# Reading a Binder Against a RimI-like Acetyltransferase, One Step at a Time

Our target is a ribosomal protein S18 acetylase RimI-like enzyme from Bacillaceae. Enzymes of the RimI family are known for acetylating the N-terminus of ribosomal protein S18.

Target sequence: MSFKIMSFAERPIKANDLMTLYHDAGWWGERKEQDIELMLQRVISVGIWKNDVLIGFARAVSDGSFRAYIEDVVIHKEFQKTGIGTKLVSRLLDELSDIDIISVKRI

The binder is a minibinder of 72 residues.

Starting binder sequence: EKKVRADFLIIDYDDDLDDVASDIKSLLKSFSEDVRLYELYPDPDDGYIYVDMEATKELLAIFILEVYEEFE

Predicted structure:
Amino acid sequence: MSFKIMSFAERPIKANDLMTLYHDAGWWGERKEQDIELMLQRVISVGIWKNDVLIGFARAVSDGSFRAYIEDVVIHKEFQKTGIGTKLVSRLLDELSDIDIISVKRI
Amino acid sequence: EKKVRADFLIIDYDDDLDDVASDIKSLLKSFSEDVRLYELYPDPDDGYIYVDMEATKELLAIFILEVYEEFE
Repeated sequence: MSFKIMSFAERPIKANDLMTLYHDAGWWGERKEQDIELMLQRVISVGIWKNDVLIGFARAVSDGSFRAYIEDVVIHKEFQKTGIGTKLVSRLLDELSDIDIISVKRI
Repeated sequence: EKKVRADFLIIDYDDDLDDVASDIKSLLKSFSEDVRLYELYPDPDDGYIYVDMEATKELLAIFILEVYEEFE
């Protein structure tokens, strides 16, 4: 398998790599690199890597015990609908295994 | 099999609320024994569909991604 799914602790994600992924997925907004850097230090996250390229990202905001909100699930458009997104989310859920309730709000 | 408790707040401005709720219910029923549905409630006052469920981690991951891919 040419993809590697890794938690933030196993392989930290750089803010500029995540900005590139967001832009590719059509999530281009007014978020600044420094704000993304701060966000990455405050969430639980996992990434999918193809070699040295970040091609997927998922994160949750949590109190560590009672609830975790899934906030972002983003996959590089060339890899969407290939089944790797499910593996990414499953890996994030492993990181949230001690949390009572998983919450998803999608607008 | 260990199930994970999850709740969802889903909105789709472009489709009929009851039709979306019916589609979600049909999808969750297709997983049968691996999903326990506590509540599925389309609220016409705020336009959200409220879902409260338990599922195996694998099916929960599939459903979460489906929600993101359908509304991305």

The site on the target has three parts. One is a helix, from G85 to D94. The second is a strand region running from R67 to I75, and the third is the edge strand I101 to R106. It mixes greasy residues (I70, V73, V89, L93, V104) with charged ones (R67, D94, K105, R106).

The binder meets it with two elements. Its first strand, around R5 to I11, pairs backbone to backbone with target I102, V104 and R106. Its second helix, around K57 to F71, lies against the target's helix and strands.

Everything here, structures and outcomes alike, is computed by a structure prediction model rather than measured, and real binding may differ. Each step starts from the running best, which changes only when a step improves on it.

## Step 1: F8H/I10L/E69R

The first step combines three mutations, F8H and I10L on the first strand with E69R on the second helix. The calculation strongly disfavors the set, so the starting design remains the running best.

In the starting design, F8 lies against target V104. H8 has no lasting target contact, and the binder shifts on the surface. D7 and L9 both lose their backbone hydrogen bonds with V104. A more polar ring probably suits this greasy spot less well, but the three mutations are not separated.

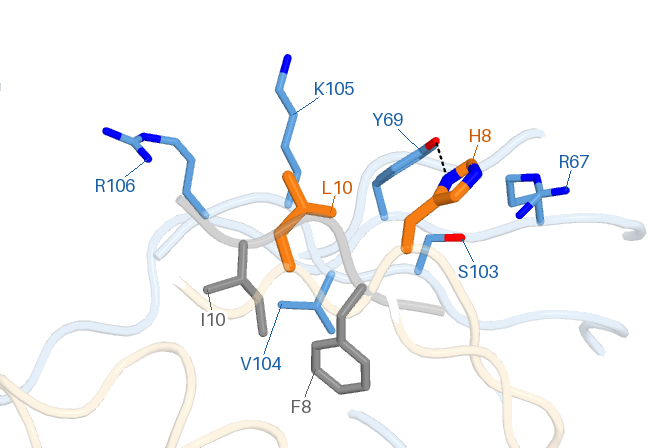
F8H and I10L in close-up, with the old side chains gray, the new ones orange and target residues, including V104 and R106, blue. These views use one predicted model apiece and draw its polar contacts as dashes; some don't hold up in repeat predictions, and the text doesn't count them.

## Step 2: I10L/Y68F

Here I10L returns, now paired with Y68F on the second helix. The pair is favored by the calculation, and both mutations are carried forward.

Y68 touches target I70, V73 and R106, and its side chain hydrogen-bonds to the backbone of I70 and E71. F68 gives up those hydrogen bonds but keeps I70 and V73 and adds contact with E71. Position 10 only grazes R106 in either form. One inference is that a purely nonpolar ring suits this greasy patch, though I10L may contribute.

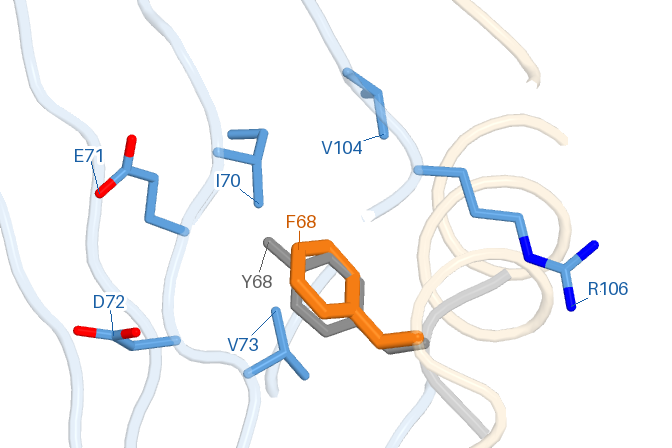
Y68F in close-up, with target residues including I70, E71 and V73.

## Step 3: D7E/E69V

The next pair lengthens an acid on the strand, D7E, and removes one on the helix, E69V. The calculation is indifferent, and the running best stays as it is.

D7 forms a salt bridge with target R67 and a hydrogen bond to S103, while its backbone pairs with I102 and V104. E7 reproduces all of this, plausibly because it keeps the negative charge. At position 69, the salt bridge with target R106 gives way to contact between V69 and target Q80, with no visible net effect.

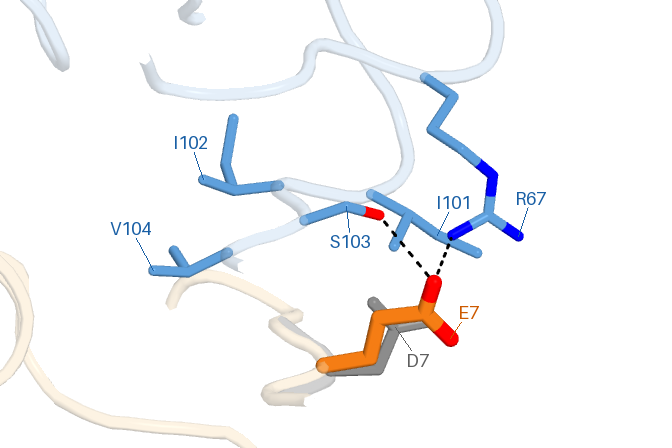
D7E in close-up, with target residues R67, I101, I102, S103 and V104.

## Step 4: F8I/L10E

Two strand mutations come together, F8I and L10E. They are strongly disfavored by the calculation and are dropped.

I8 still touches target V104, and E10 even gains a salt bridge with target K105. On the helix, however, I64 loses I70 and L93. The new charge pair does not rescue the design. Losing the aromatic ring at position 8 may matter, but the contacts listed cannot say which mutation does the harm.

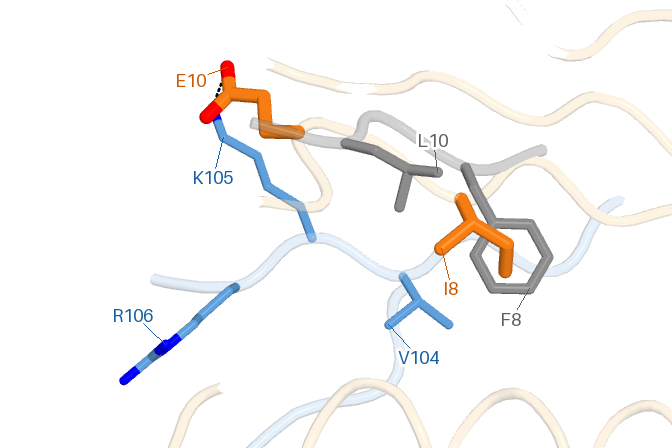
F8I and L10E in close-up, with target residues V104, K105 and R106.

## Step 5: F8Q/K57R

This step joins F8Q on the strand to K57R near the start of the second helix. The calculation disfavors the pair by a wide margin, and neither mutation is kept.

R57 does just what K57 does, touching target L93 and D94 and holding the salt bridge with D94. Q8, by contrast, leaves V104 and hydrogen-bonds to target Y69. A polar side chain is probably a poor replacement for F8 beside V104, although K57R is never tested alone.

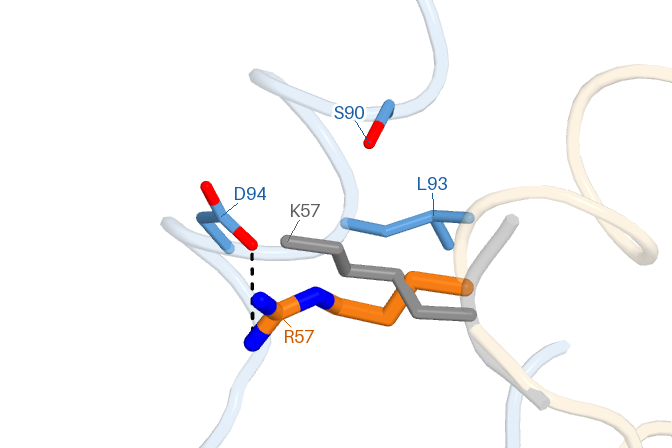
K57R in close-up, with target residues S90, L93 and D94.

## Step 6: D7N/K57N

Both mutations install asparagine, D7N on the strand and K57N on the helix. The result is strongly disfavored by the calculation, and the running best is unchanged.

N7 loses the salt bridge with target R67, the hydrogen bond to S103 and the backbone pairing with V104. N57 keeps a hydrogen bond to D94 in place of a salt bridge. Farther along the helix, L60 loses L93 and I64 loses I70. The neutral, short N7 probably cannot replace D7's link to R67, but the two mutations share the blame.

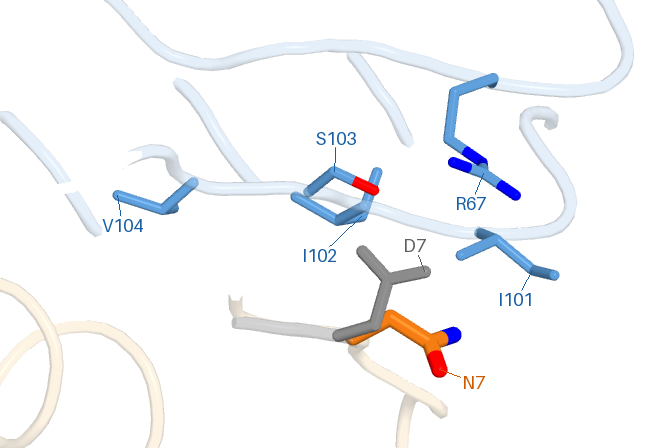
D7N in close-up, with target residues R67, I101, I102, S103 and V104.

## Step 7: F8L/E70M

F8L on the strand is tried with E70M on the helix. Again the calculation comes down heavily against the pair, and the running best holds.

Oddly, both altered positions keep their main contacts: L8 with target V104, and M70 with target V73. The losses are elsewhere, as I64 lets go of I70 and L93. Leucine is greasy but not aromatic, which may be what position 8 misses. The contacts alone do not account for so large a drop.

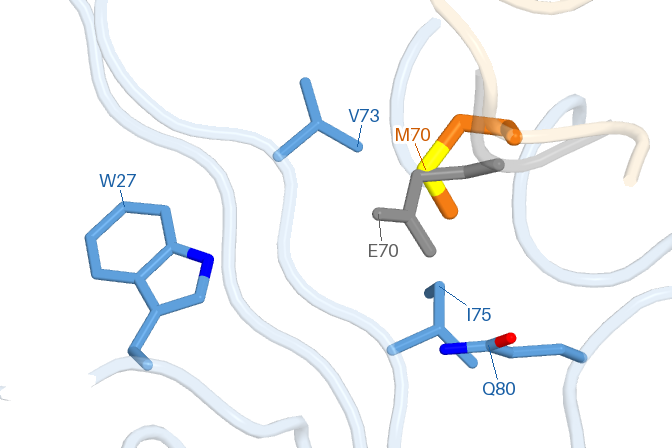
E70M in close-up, with target residues W27, V73, I75 and Q80.

## Step 8: K57Q/L65Y/F71M

Three helix mutations arrive at once: K57Q, L65Y and F71M. The calculation favors the trio, and all three join the running best.

Q57 trades the salt bridge with target D94 for hydrogen bonds to S90 and D94, and keeps L93. L65 touches G85 and T86, whereas Y65 reaches V73, I75, G85 and V89. Position 71 makes only marginal contact either way. The larger aromatic side chain at 65 plausibly helps by covering more of the greasy surface, but no single mutation can claim the gain.

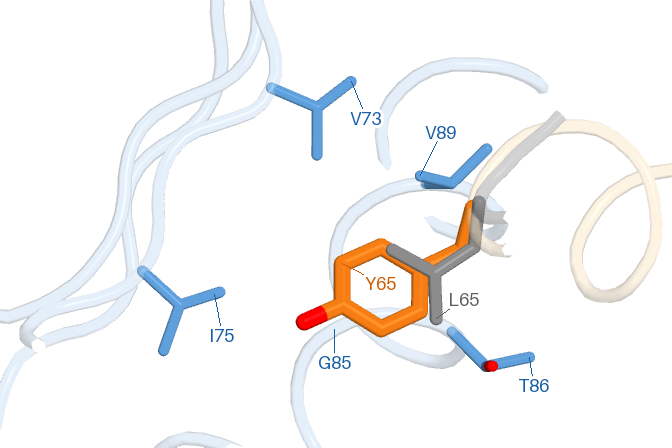
L65Y in close-up, with target residues V73, I75, G85, T86 and V89.

## Step 9: D12R/D46G

D12R and D46G both change loop residues of the binder. The calculation sees no real difference, so they are not adopted.

Neither position has a steady target contact before or after. With nothing at the interface altered, a flat result is unsurprising, even though D12R reverses a charge.

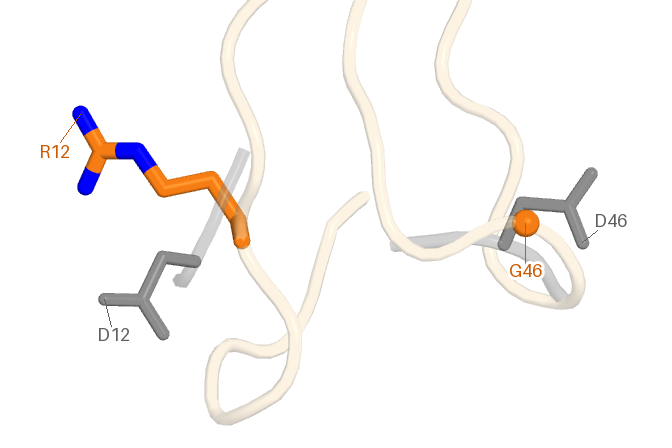
D12R and D46G in close-up, with no target residue near enough to be drawn.

## Step 10: V4I/D7Q

On the first strand, V4I is combined with D7Q. The outcome is level in the calculation, and the running best stays put.

Q7 replaces the salt bridge to target R67 with a hydrogen bond, loses the one to S103, and keeps its backbone pairing with I102 and V104. I4 adds a glancing contact with target L93. Glutamine is neutral but polar, and it is long enough to keep hold of R67, which may be why the change is tolerated.

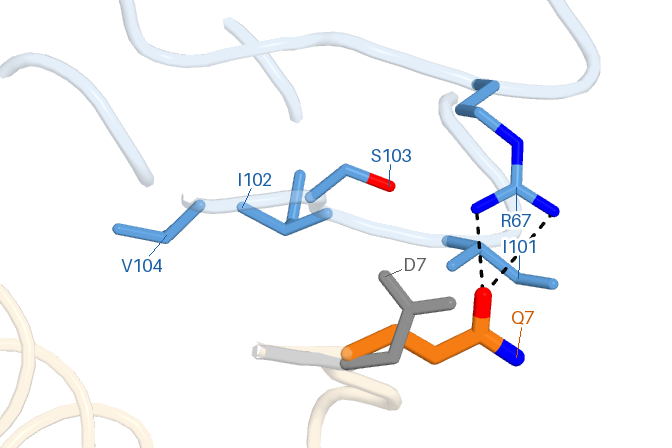
D7Q in close-up, with target residues R67, I101, I102, S103 and V104.

## Step 11: A6Y/D7V/F68K

Three mutations go in together: A6Y and D7V on the strand, F68K on the helix. They are strongly disfavored by the calculation, and none is carried on.

V7 has no link to target R67. K68 keeps V73 but loses I70, E71 and D72. The binder also shifts, costing R5 its backbone pairing with I102 and F8 its contact with V104. Greasy V7 cannot answer a positive arginine, and charged K68 probably sits badly in a greasy patch, but the shares of harm are unknown.

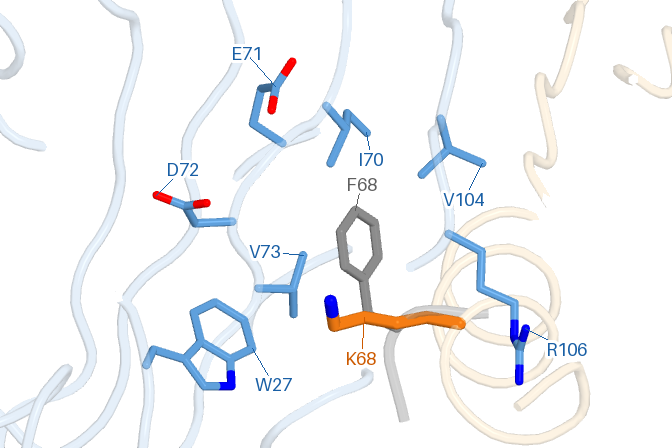
F68K in close-up, with target residues including I70, E71, D72 and V73.

## Step 12: L10G/I62W

L10G on the strand meets I62W on the helix. The calculation disfavors this pair, and the running best survives.

G10 grazes target R106 much as L10 does, and W62 has a weaker hold on T86 than I62. The clearer loss is at I11, which gives up its backbone hydrogen bond with R106 and its contacts with R106 and I107. Glycine is flexible and may loosen the strand here, though I62W is not excluded as a cause.

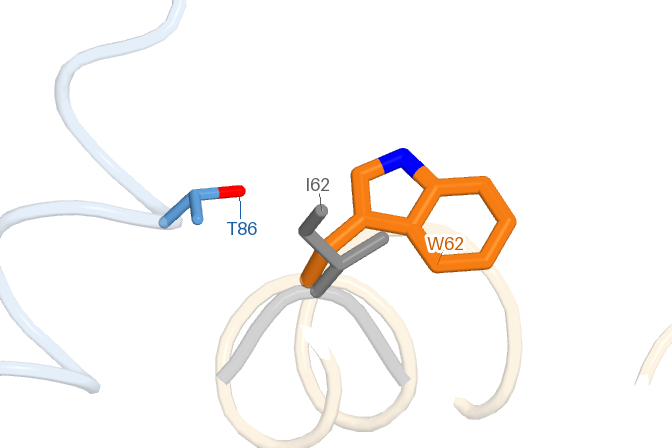
I62W in close-up, with target residue T86.

## Step 13: Y65W/E69Q

Both mutations sit on the second helix, Y65W and E69Q. The calculation rates the result even with the running best, which is retained.

W65 keeps target V73, I75 and G85, exchanging V89 for T86. E69 only brushes K81, and Q69 has no steady contact at all. Tryptophan is also large and aromatic, so it plausibly fills much the same role as Y65.

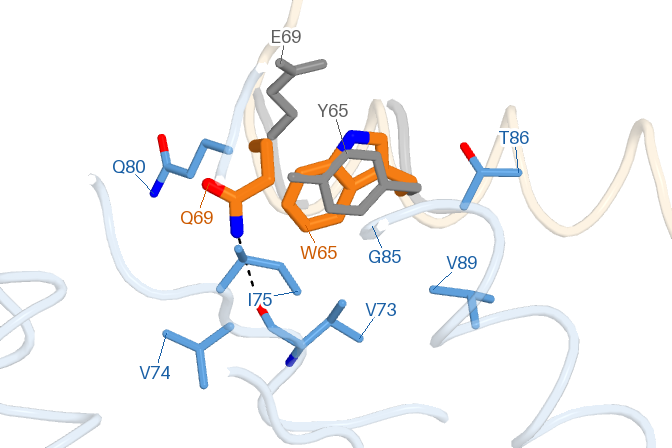
Y65W and E69Q in close-up, with target residues including V73, I75, G85, T86 and V89.

## Step 14: D7Q/E72N

D7Q comes back, this time with E72N near the binder's end. Once more the calculation shows no meaningful change, and the running best carries on.

Q7 repeats its earlier behavior, with a hydrogen bond to target R67 and intact backbone pairing. N72 gains only a light touch on Q80. Small losses at A6 and F68 leave no clear mark on the outcome. Again, a neutral side chain that still reaches R67 appears acceptable.

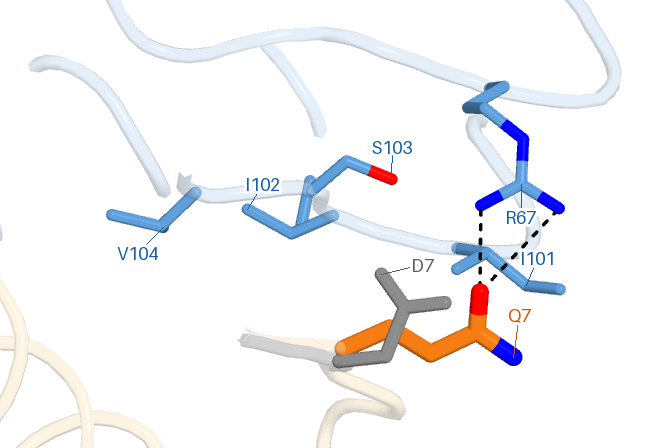
D7Q in close-up, with target residues R67, I101, I102, S103 and V104.

## Step 15: D12R/D34N/I62K

This step mixes two loop mutations, D12R and D34N, with I62K on the helix. The calculation places it level with the running best, which does not change.

The loop residues have no steady target contact in either form. K62 holds T86 more loosely than I62 does, and Y65 loses V89. Position 62 touches little of the target, so it can probably accept a charged side chain.

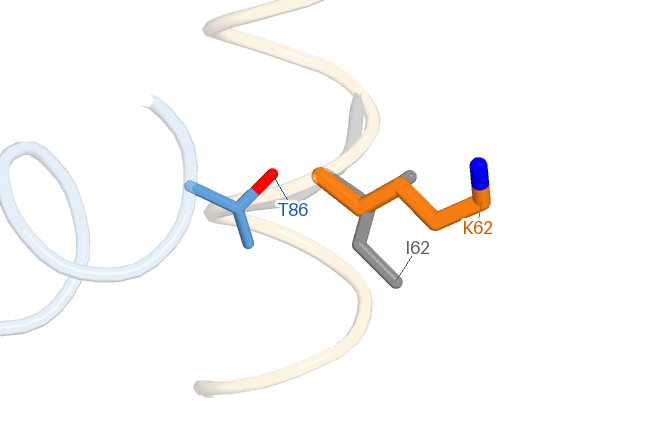
I62K in close-up, with target residue T86.

## Step 16: L60A/I64V/E69D

Three helix side chains are trimmed: L60A, I64V and E69D. The set is disfavored by the calculation and is set aside.

L60 and I64 both rest on target L93. A60 scarcely reaches it, and V64 loses it while keeping I70, V89 and V104. I11 also drops its backbone hydrogen bond with R106. Smaller side chains probably cover L93 less well, though the three mutations are not told apart.

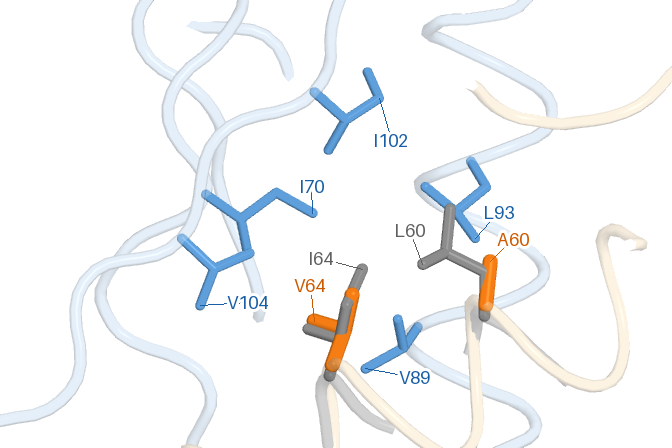
L60A and I64V in close-up, with target residues I70, V89, L93, I102 and V104.

## Step 17: D12R/A21Y/D23T

D12R appears again, joined by A21Y and D23T on the binder's first helix. The calculation disfavors the combination, and the running best remains.

Positions 21 and 23 have no steady target contact before or after. R12 now lies near target R106, where two positive charges should repel. That may contribute, but D12R is neutral in two other combinations, so the cause stays open.

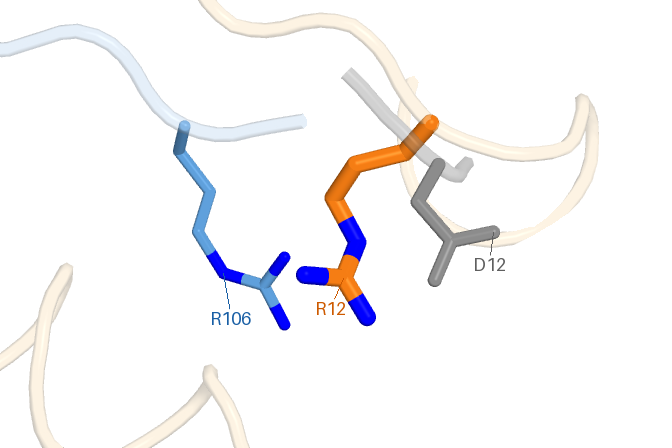
D12R in close-up, with target residue R106.

## Step 18: R5L/L10V/E69D

R5L and L10V alter the strand, while E69D shortens a helix acid. The calculation strongly disfavors the trio, and nothing is kept.

L5 preserves the backbone pairing with target I102. V10 and D69 lose only faint contacts, and I11 loses its backbone hydrogen bond with R106. These changes look too small to explain the size of the drop.

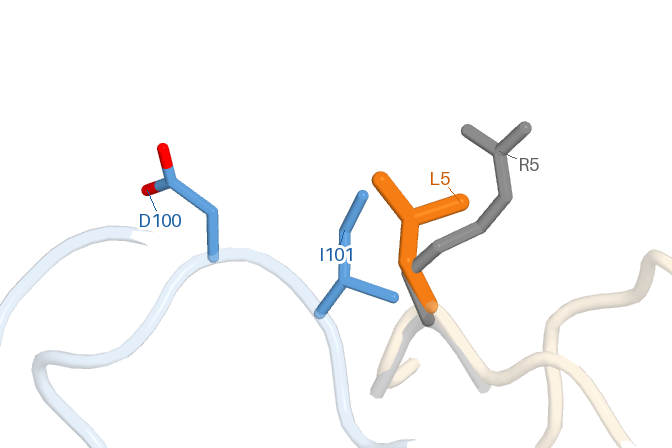
R5L in close-up, with target residues D100 and I101.

## Step 19: F8Y/Y65T

F8Y on the strand is paired with Y65T on the helix. It is strongly disfavored by the calculation, and the running best stands.

Y8 keeps only a slight touch on target V104. T65 hydrogen-bonds to the backbone of G85 and T86, but abandons V73, I75 and V89. A small, polar side chain probably covers too little greasy surface at 65, while the added hydroxyl at 8 may also be unwelcome. The pair does not separate these effects.

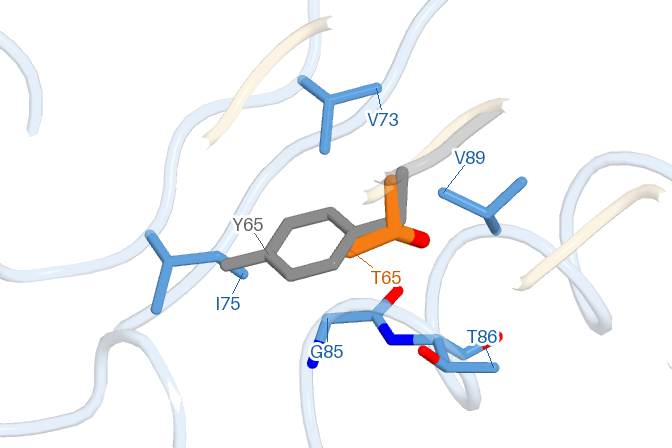
Y65T in close-up, with target residues V73, I75, G85, T86 and V89.

## The design we end with

The overall best is the running best set at step 8. It carries I10L, Y68F, K57Q, L65Y and F71M, and the calculation favors it over the starting design.

Final binder sequence: EKKVRADFLLIDYDDDLDDVASDIKSLLKSFSEDVRLYELYPDPDDGYIYVDMEATQELLAIFIYEVFEEME

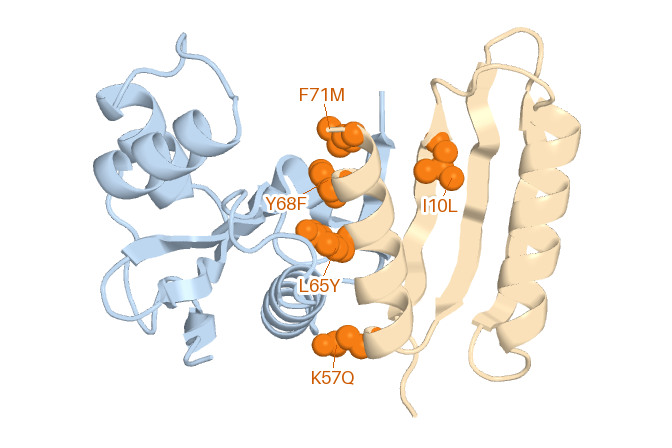
The whole final complex, with the target pale blue, the binder pale orange, and the side chains that differ from the start as orange spheres.

## What this target wants from a binder

The predictions favor a strand that pairs with target I102, V104 and R106 through the backbone of R5, D7, L9 and I11. On that strand, position 7 needs a polar side chain that reaches R67. D, E and Q all serve, while N and V appear only in strongly disfavored sets. Position 8 is best left as F beside V104: H, I, Q, L and Y all fall far behind, though always with partner mutations. L10 is also worth keeping, since E, G and V there come only in losing combinations.

On the helix, the predictions favor large aromatic side chains at 65, Y or W, over V73, I75 and G85. They favor F at 68 against I70 and V73, and full-sized greasy residues at 60 and 64 to cover L93. Q57, which hydrogen-bonds to S90 and D94, belongs to the best design, but its own share of the gain is untested.

What to avoid is polarity at 8, charge at 68, and trimming at 60, 64 or 65. Positions 34, 46 and 62 look more forgiving, and position 12 mostly so. Most of these lessons rest on combined mutations, so single changes at 8, 57 and 65 would be the most instructive to try next.